Substitutions in a minibinder against a plasmid stabilization protein

The target is a plasmid stabilization system protein from Flavobacteriales, or possibly one domain of it. The site spans a helix, several strands and the neighboring loops.

Target sequence: MDFSYKFLPTSEKDIEEATKYYADISVKVLKNFNKQLDLAIDRIITNPYFQKRHRNVRAFTVKKFPYIIFYEISEDEKMIYILSVFCTHQNPEKYP

The binder is a 63-residue design with two helices.

Starting sequence: MSAEEAKRLLELFVEQLEAAKKEALDKLNAVGDEDFEARDRILGQLDEDIATLYSTYERKAAQ

Here is the predicted structure of the unmutated complex.
């Protein structure tokens, strides 16, 4: 049975900020960011236990972009909570 | 708990998480991109901070 997922307000805000930033760069970069973000989420919900656990929170790196997805698994609910989409650089332009 | 208390609890969690993320980002920028061990320690600490903050939030939200 596949896991469902949900963004918390914190991770929704992170995504909105990233979206605005990359949209100012170009539509092509924004589309690629969205593609890599979607792929990362798909990988997480397909095999959420693959990532090394730090206590109850796990981290998954978004390819090609300086973002880490921090998430937690709720086995009882079959739900993955996306806690943050954290930018590891103050200026993500370094990753065109 | 009331809807107002739940909203305030969530707002506190969001505020604390943003502060932890800002502190981690400042440290990451200070050490630079090439110091992989320092960056890994900083990200590991952020992971632990998030886990602590979320565990506290979950416990209070379940009350």
């Amino acid at each position: 049975m596949d896991f469902s997922y949900k963004f918390l307000p914190t991770s929704e805000k992170d995504i909105e900020e990233a979206t605005k930033y990359y949209a100012d760069i170009s539509v092509k970069v924004l589309k690629n960011f969205n593609k890599q973000l979607d792929l990362a989420i798909d990988r997480i919900i397909t095999n959420p236990y693959f990532q090394k656990r730090h206590r109850n929170v796990r981290a998954f790196t978004v390819k090609k972009f300086p973002y880490i997805i921090f998430y937690e698994i709720s086995e009882d609910e079959k739900m993955i909570y996306i806690l943050s989409v954290f930018c590891t650089h103050q200026n993500p332009e370094k990753y065109p | 708990m009331s809807a107002e208390e739940a909203k305030r609890l969530l707002e506190l969690f969001v505020e604390q998480l943003e502060a932890a993320k800002k502190e981690a980002l400042d440290k990451l920028n200070a050490v630079g991109d090439e110091d992989f061990e320092a960056r890994d320690r900083i990200l590991g600490q952020l992971d632990e901070d998030i886990a602590t903050l979320y565990s506290t939030y979950e416990r209070k939200a379940a009350q």

On the target, the helix presents Pro9, Thr10 and Asp14; the strands present Ile68, Phe70, Glu72, Leu83 and Phe86; and the loops add His54, Arg55, Thr88, His89 and Gln90. All structures and outcomes here are computed, with nothing measured in a laboratory. Each trial makes one substitution in the template, meaning the best design so far, and is compared with it.

Trial 1. Q: Binder Leu17, in the first helix, rests against target Thr10. What follows from changing leucine 17 to glycine? A: The variant scores far below the template and has no reliable predicted pose. Glycine removes the side chain and favors helices poorly, so both packing and helix stability probably suffer.

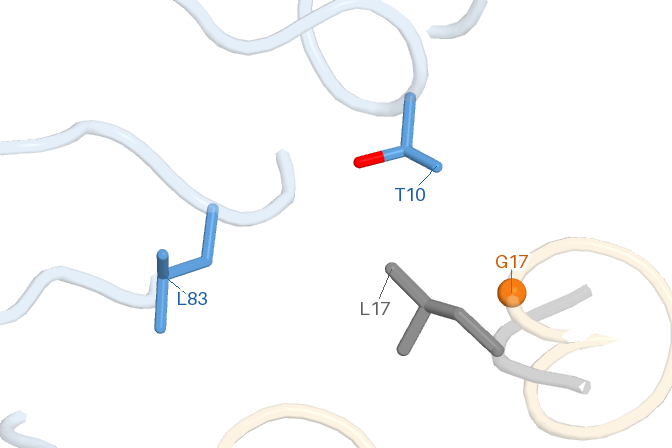
Leucine 17 to glycine near target Thr10 and Leu83, with the old residue in gray, the new in orange and target residues in blue. Here and below, any dashes link polar atoms that lie close in one sampled model; the discussion ignores those that don't recur across predictions.

Trial 2. Q: Binder Thr52, in the second helix, only grazes target Arg55. How does threonine 52 to glutamate fare? A: It underperforms in silico. The binder cannot be placed with confidence, and the contacts do not explain the loss, since glutamate could in principle attract arginine.

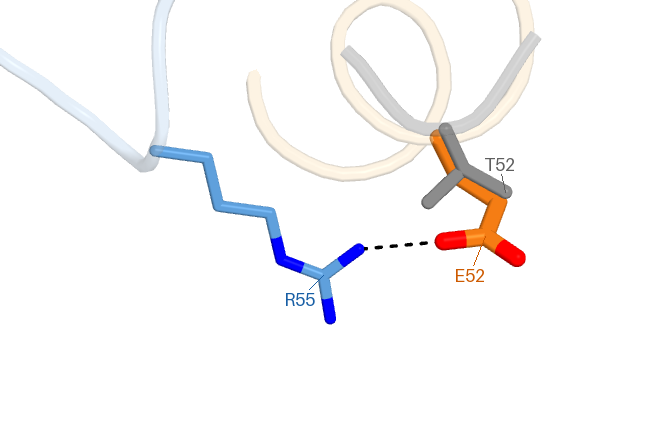
Threonine 52 to glutamate beside target Arg55.

Trial 3. Q: Binder Tyr54, in the second helix, lies against target Glu72 and Leu83. What about tyrosine 54 to isoleucine? A: Predicted binding is about the same, and the template stays. Isoleucine keeps the contact with target Leu83 but loses Glu72, while a few contacts shift elsewhere. Hydrophobic packing may matter more here than the ring or its hydroxyl.

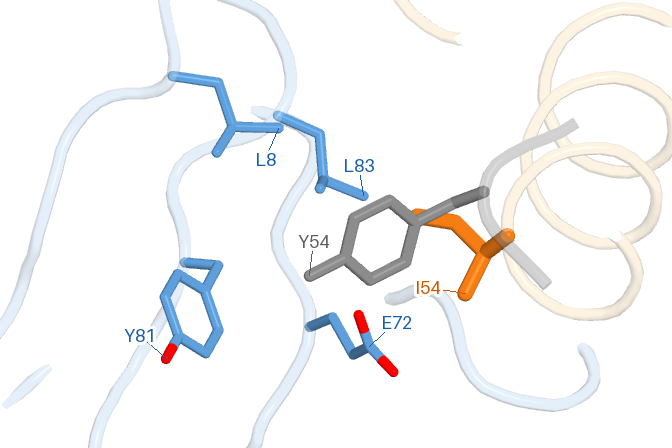
Tyrosine 54 to isoleucine among target Leu8, Glu72, Tyr81 and Leu83.

Trial 4. Q: Binder Glu18, in the first helix, sits near target Asp14, another negative charge. What does glutamate 18 to tyrosine do? A: It is predicted to diminish binding greatly. No dependable complex emerges. Any relief from repulsion is apparently outweighed, perhaps because glutamate supports the binder's own helix or the ring fits poorly.

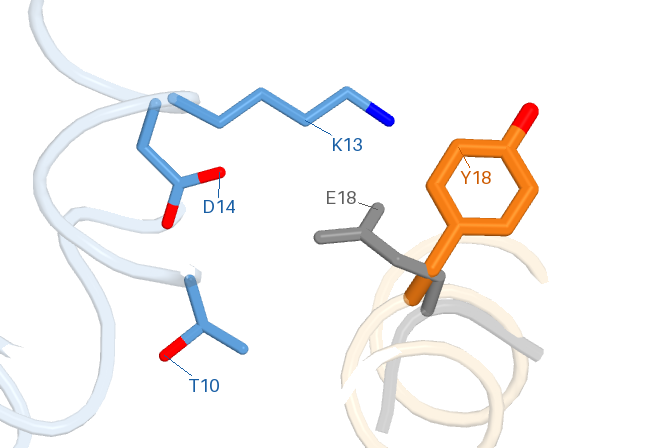
Glutamate 18 to tyrosine, overlaid on the template's pose, with target Thr10, Lys13 and Asp14.

Trial 5. Q: Binder Lys21, in the first helix, forms a salt bridge with target Asp14, hydrogen bonds to target Ser84 and leans on target Phe86. How does lysine 21 to tyrosine compare? A: The variant is a far poorer predicted binder, with an uncertain placement. Tyrosine can pack and hydrogen bond, but it lacks the positive charge that likely anchors this position.

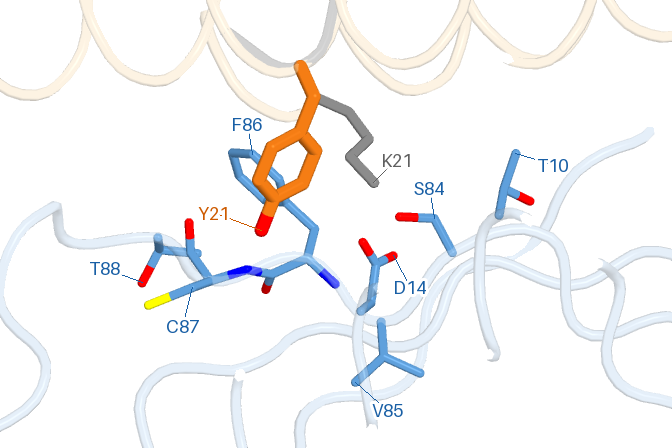
Lysine 21 to tyrosine, overlaid on the template's pose, with target residues including Asp14, Ser84 and Phe86.

Trial 6. Q: Binder Leu46, in the second helix, meets target Phe70 and Phe86. What comes of leucine 46 to tryptophan? A: It is expected to reduce affinity sharply. The prediction settles on no trustworthy arrangement. Tryptophan is plausibly too large for the space beside the two rings.

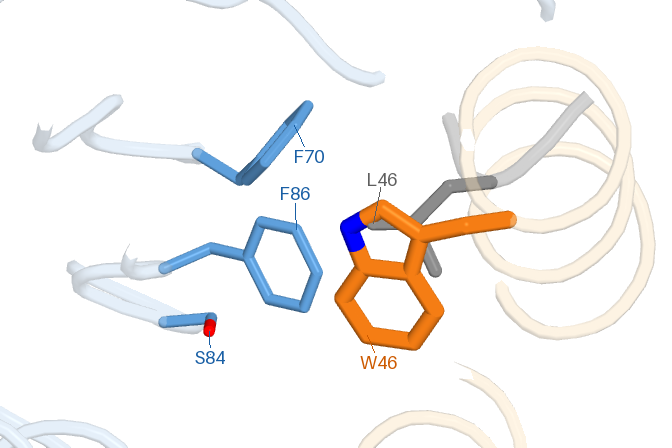
Leucine 46 to tryptophan with target Phe70, Ser84 and Phe86.

Trial 7. Q: Return to binder Glu18, close to target Asp14. What happens with glutamate 18 to glutamine, which keeps the shape and drops the charge? A: It scores below the template, by a smaller margin than tyrosine, and again the pose is unreliable. Both neutral replacements lose, suggesting that glutamate has a role the interface contacts do not reveal.

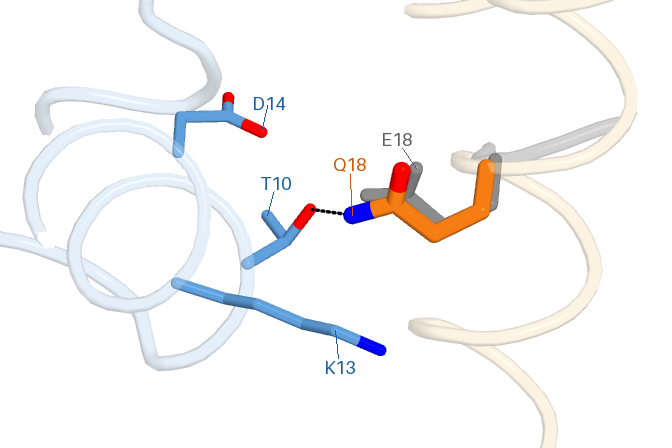
Glutamate 18 to glutamine near target Thr10, Lys13 and Asp14.

Trial 8. Q: Binder Leu43, in the second helix, covers target Ile68, Phe86 and Thr88. What is the effect of leucine 43 to asparagine? A: The variant underperforms badly in silico and has no clear binding mode. A shorter, polar amide is probably a poor partner for this largely hydrophobic patch.

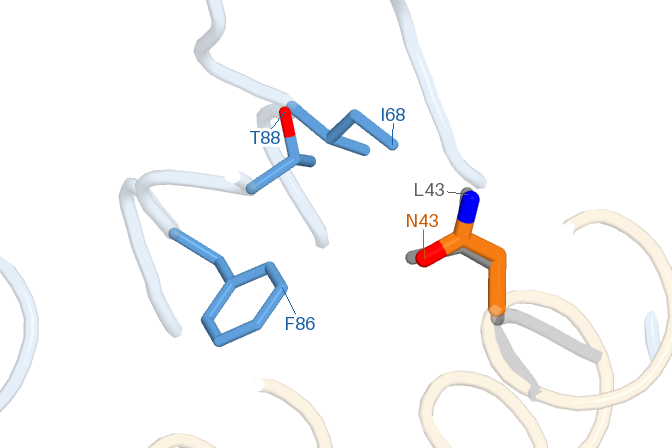
Leucine 43 to asparagine, overlaid on the template's pose, with target Ile68, Phe86 and Thr88.

Trial 9. Q: Binder Leu10, in the first helix, just brushes target Pro9. Does leucine 10 to isoleucine make a difference? A: It gives a poorer predicted binder, whose position on the target is uncertain. So light a contact explains little, but isoleucine branches next to the backbone and may suit the helix less well.

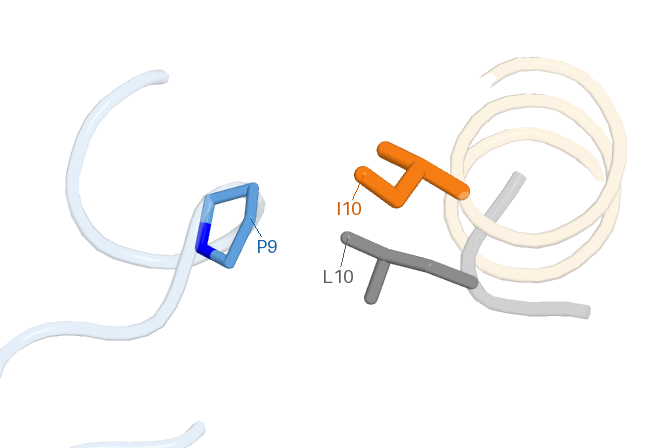
Leucine 10 to isoleucine beside target Pro9.

Trial 10. Q: Binder Leu28, late in the first helix, nestles against target Phe86 and Thr88. Where does leucine 28 to valine rank? A: It scores far below the template, without a dependable pose. Valine is still hydrophobic, but it may be too short to reach these partners, and it is less favorable in a helix.

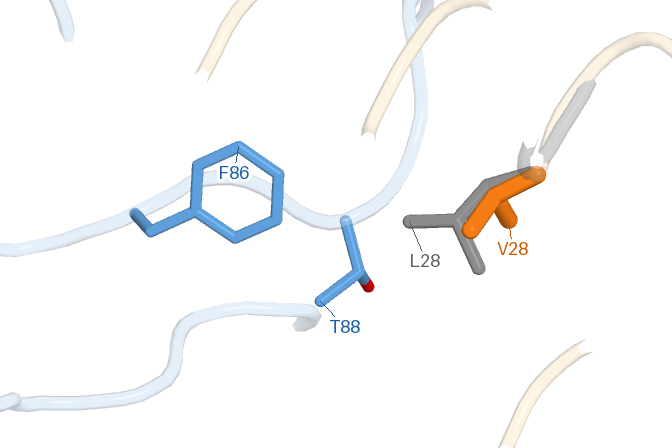
Leucine 28 to valine, overlaid on the template's pose, with target Phe86 and Thr88.

Trial 11. Q: Consider again binder Leu17, against target Thr10. What follows from leucine 17 to methionine? A: It is predicted to boost binding greatly, and this variant becomes the template. Methionine keeps the contact with target Thr10, which binder Phe13 now also touches. Binder Glu18 meets target Lys13 and nears the like-charged target Glu17, while binder Lys21 loses its hydrogen bond to target Ser84. A long, flexible side chain may let the helices settle together better, offering packing that glycine cannot.

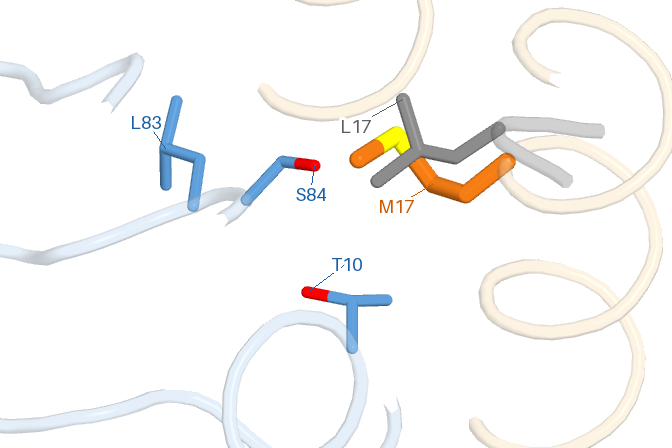
Leucine 17 to methionine with target Thr10, Leu83 and Ser84.

Trial 12. Q: In this template, binder Lys21 still pairs with target Asp14 and touches target Phe86. How does lysine 21 to tyrosine fare now? A: Once more it is expected to reduce affinity sharply, and no reliable complex results. The same loss in two backgrounds supports the inference that the salt bridge matters, although the ring's bulk could also contribute.

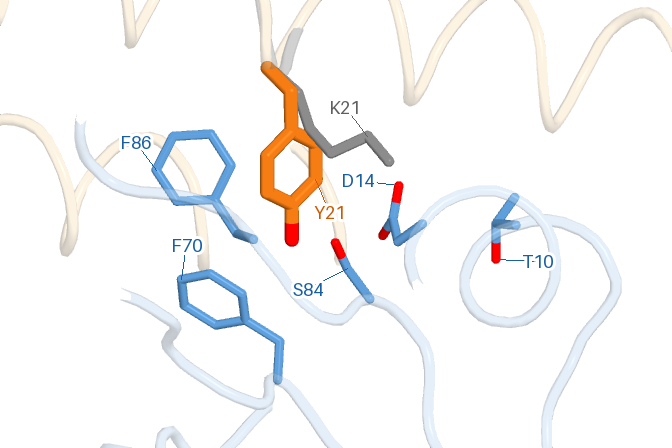
Lysine 21 to tyrosine, overlaid on the template's pose, with target residues including Asp14, Phe70 and Phe86.

Trial 13. Q: Binder Glu58, late in the second helix, lies near the negatively charged target Glu72. What does glutamate 58 to lysine do? A: The variant outperforms the template by a wide margin in silico and replaces it. Binder Lys58 forms a salt bridge with target Glu72. Turning a repulsion into an attraction is the likely reason for the gain.

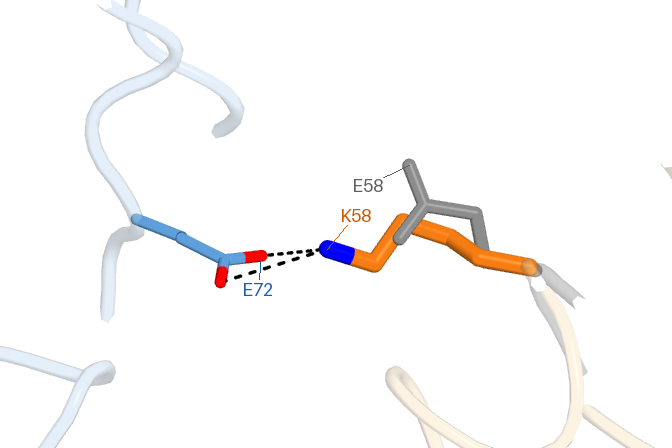
Glutamate 58 to lysine beside target Glu72.

Trial 14. Q: Binder Asp47, in the second helix, now contacts target Arg55, Val57 and Phe70. What about aspartate 47 to alanine? A: This is a better predicted binder, and the substitution is carried forward. Alanine sits against target His54 and Phe70. Binder Thr52 gains a hydrogen bond to target Arg55, while binder Ile50 loses touch with target Val57. Alanine favors helices and probably avoids the cost of partly burying a charge beside an aromatic ring.

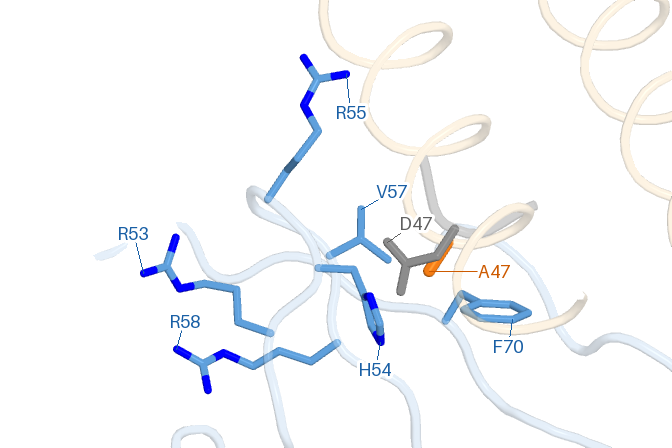
Aspartate 47 to alanine with target residues including His54, Arg55, Val57 and Phe70.

Trial 15. Q: Binder Leu25, in the first helix, rests on target His89 and Gln90. What comes of leucine 25 to tyrosine? A: It scores about level with the template and is not kept. Tyrosine retains those partners, adds target Phe86 and Cys87, and hydrogen bonds to the backbone of target His89. Binder Asp33, however, loses its hydrogen bond to that histidine, so gains and losses may cancel.

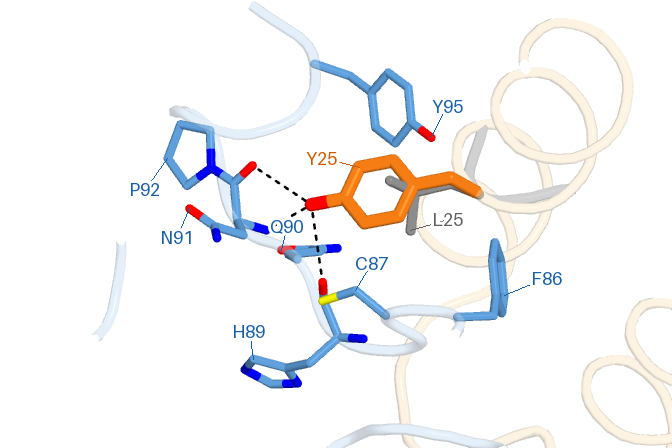
Leucine 25 to tyrosine with target residues including Phe86, Cys87, His89 and Gln90.

Trial 16. Q: Binder Glu48, in the second helix, makes only glancing contact with target His54 and Arg55. How does glutamate 48 to isoleucine compare? A: Expected affinity is essentially unchanged, so the template stays. Isoleucine skims the same residues, probably too lightly for its different chemistry to count.

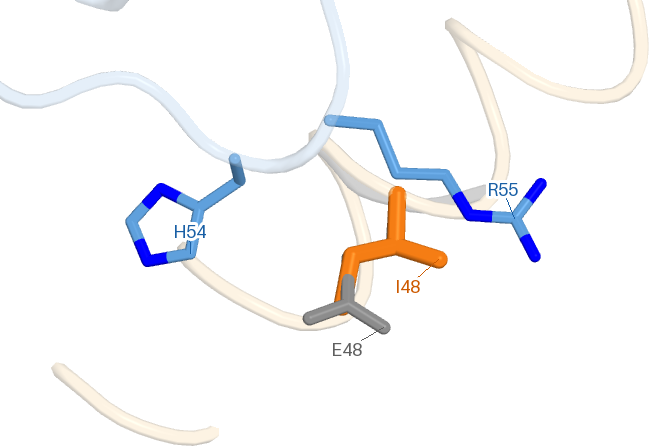
Glutamate 48 to isoleucine near target His54 and Arg55.

Trial 17. Q: Binder Ala3, early in the first helix, has no consistent contact with the target. What is the effect of alanine 3 to glutamate? A: The variant performs much like the template in silico and is not adopted. Glutamate finds no lasting partner either, presumably because the position lies outside the interface.

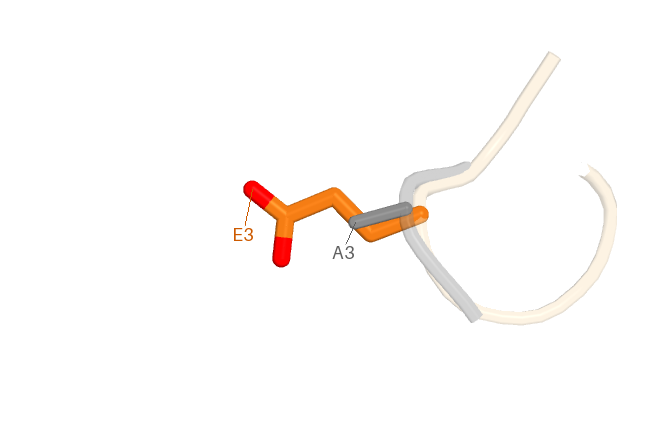
Alanine 3 to glutamate, with no target residue close enough to draw.

The best design overall comes from trial 14 and scores far above the start, with a confidently predicted interface. It carries leucine 17 to methionine, glutamate 58 to lysine and aspartate 47 to alanine.

Final sequence: MSAEEAKRLLELFVEQMEAAKKEALDKLNAVGDEDFEARDRILGQLAEDIATLYSTYKRKAAQ

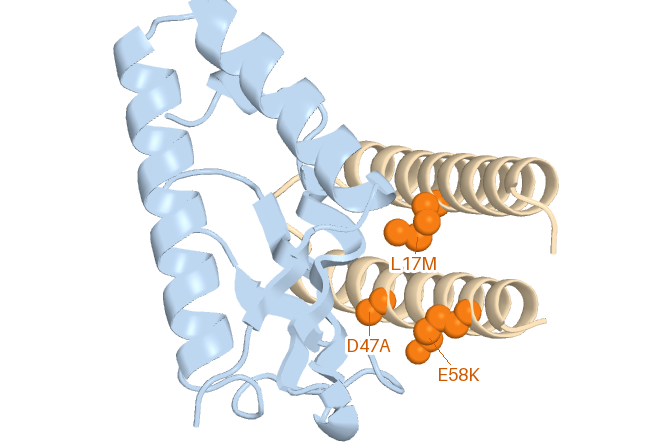
The final complex, with the target in pale blue, the binder in pale orange and side chains that differ from the start as orange spheres.

What, then, does this target want from a binder? The predictions favor a hydrophobic center, with binder leucines 28, 43 and 46 around target Phe86 and its neighbors Ile68 and Phe70. They favor methionine at binder position 17 against target Thr10, and a small, uncharged alanine at 47 beside target Phe70. They also favor lysines at binder positions 21 and 58, paired with target Asp14 and Glu72 respectively. Binder positions 25 and 54 each accept either the aliphatic or the aromatic side chain tried, while 3 and 48 tolerate a change of charge.

On the binder, the predictions disfavor shortening 17 or 28, making 43 polar, putting tryptophan at 46 or trading the lysine at 21 for tyrosine. They also prefer Leu10 to isoleucine, Thr52 to glutamate, and Glu18 to either neutral replacement, so a nearby target charge is not enough by itself to decide which side chain belongs.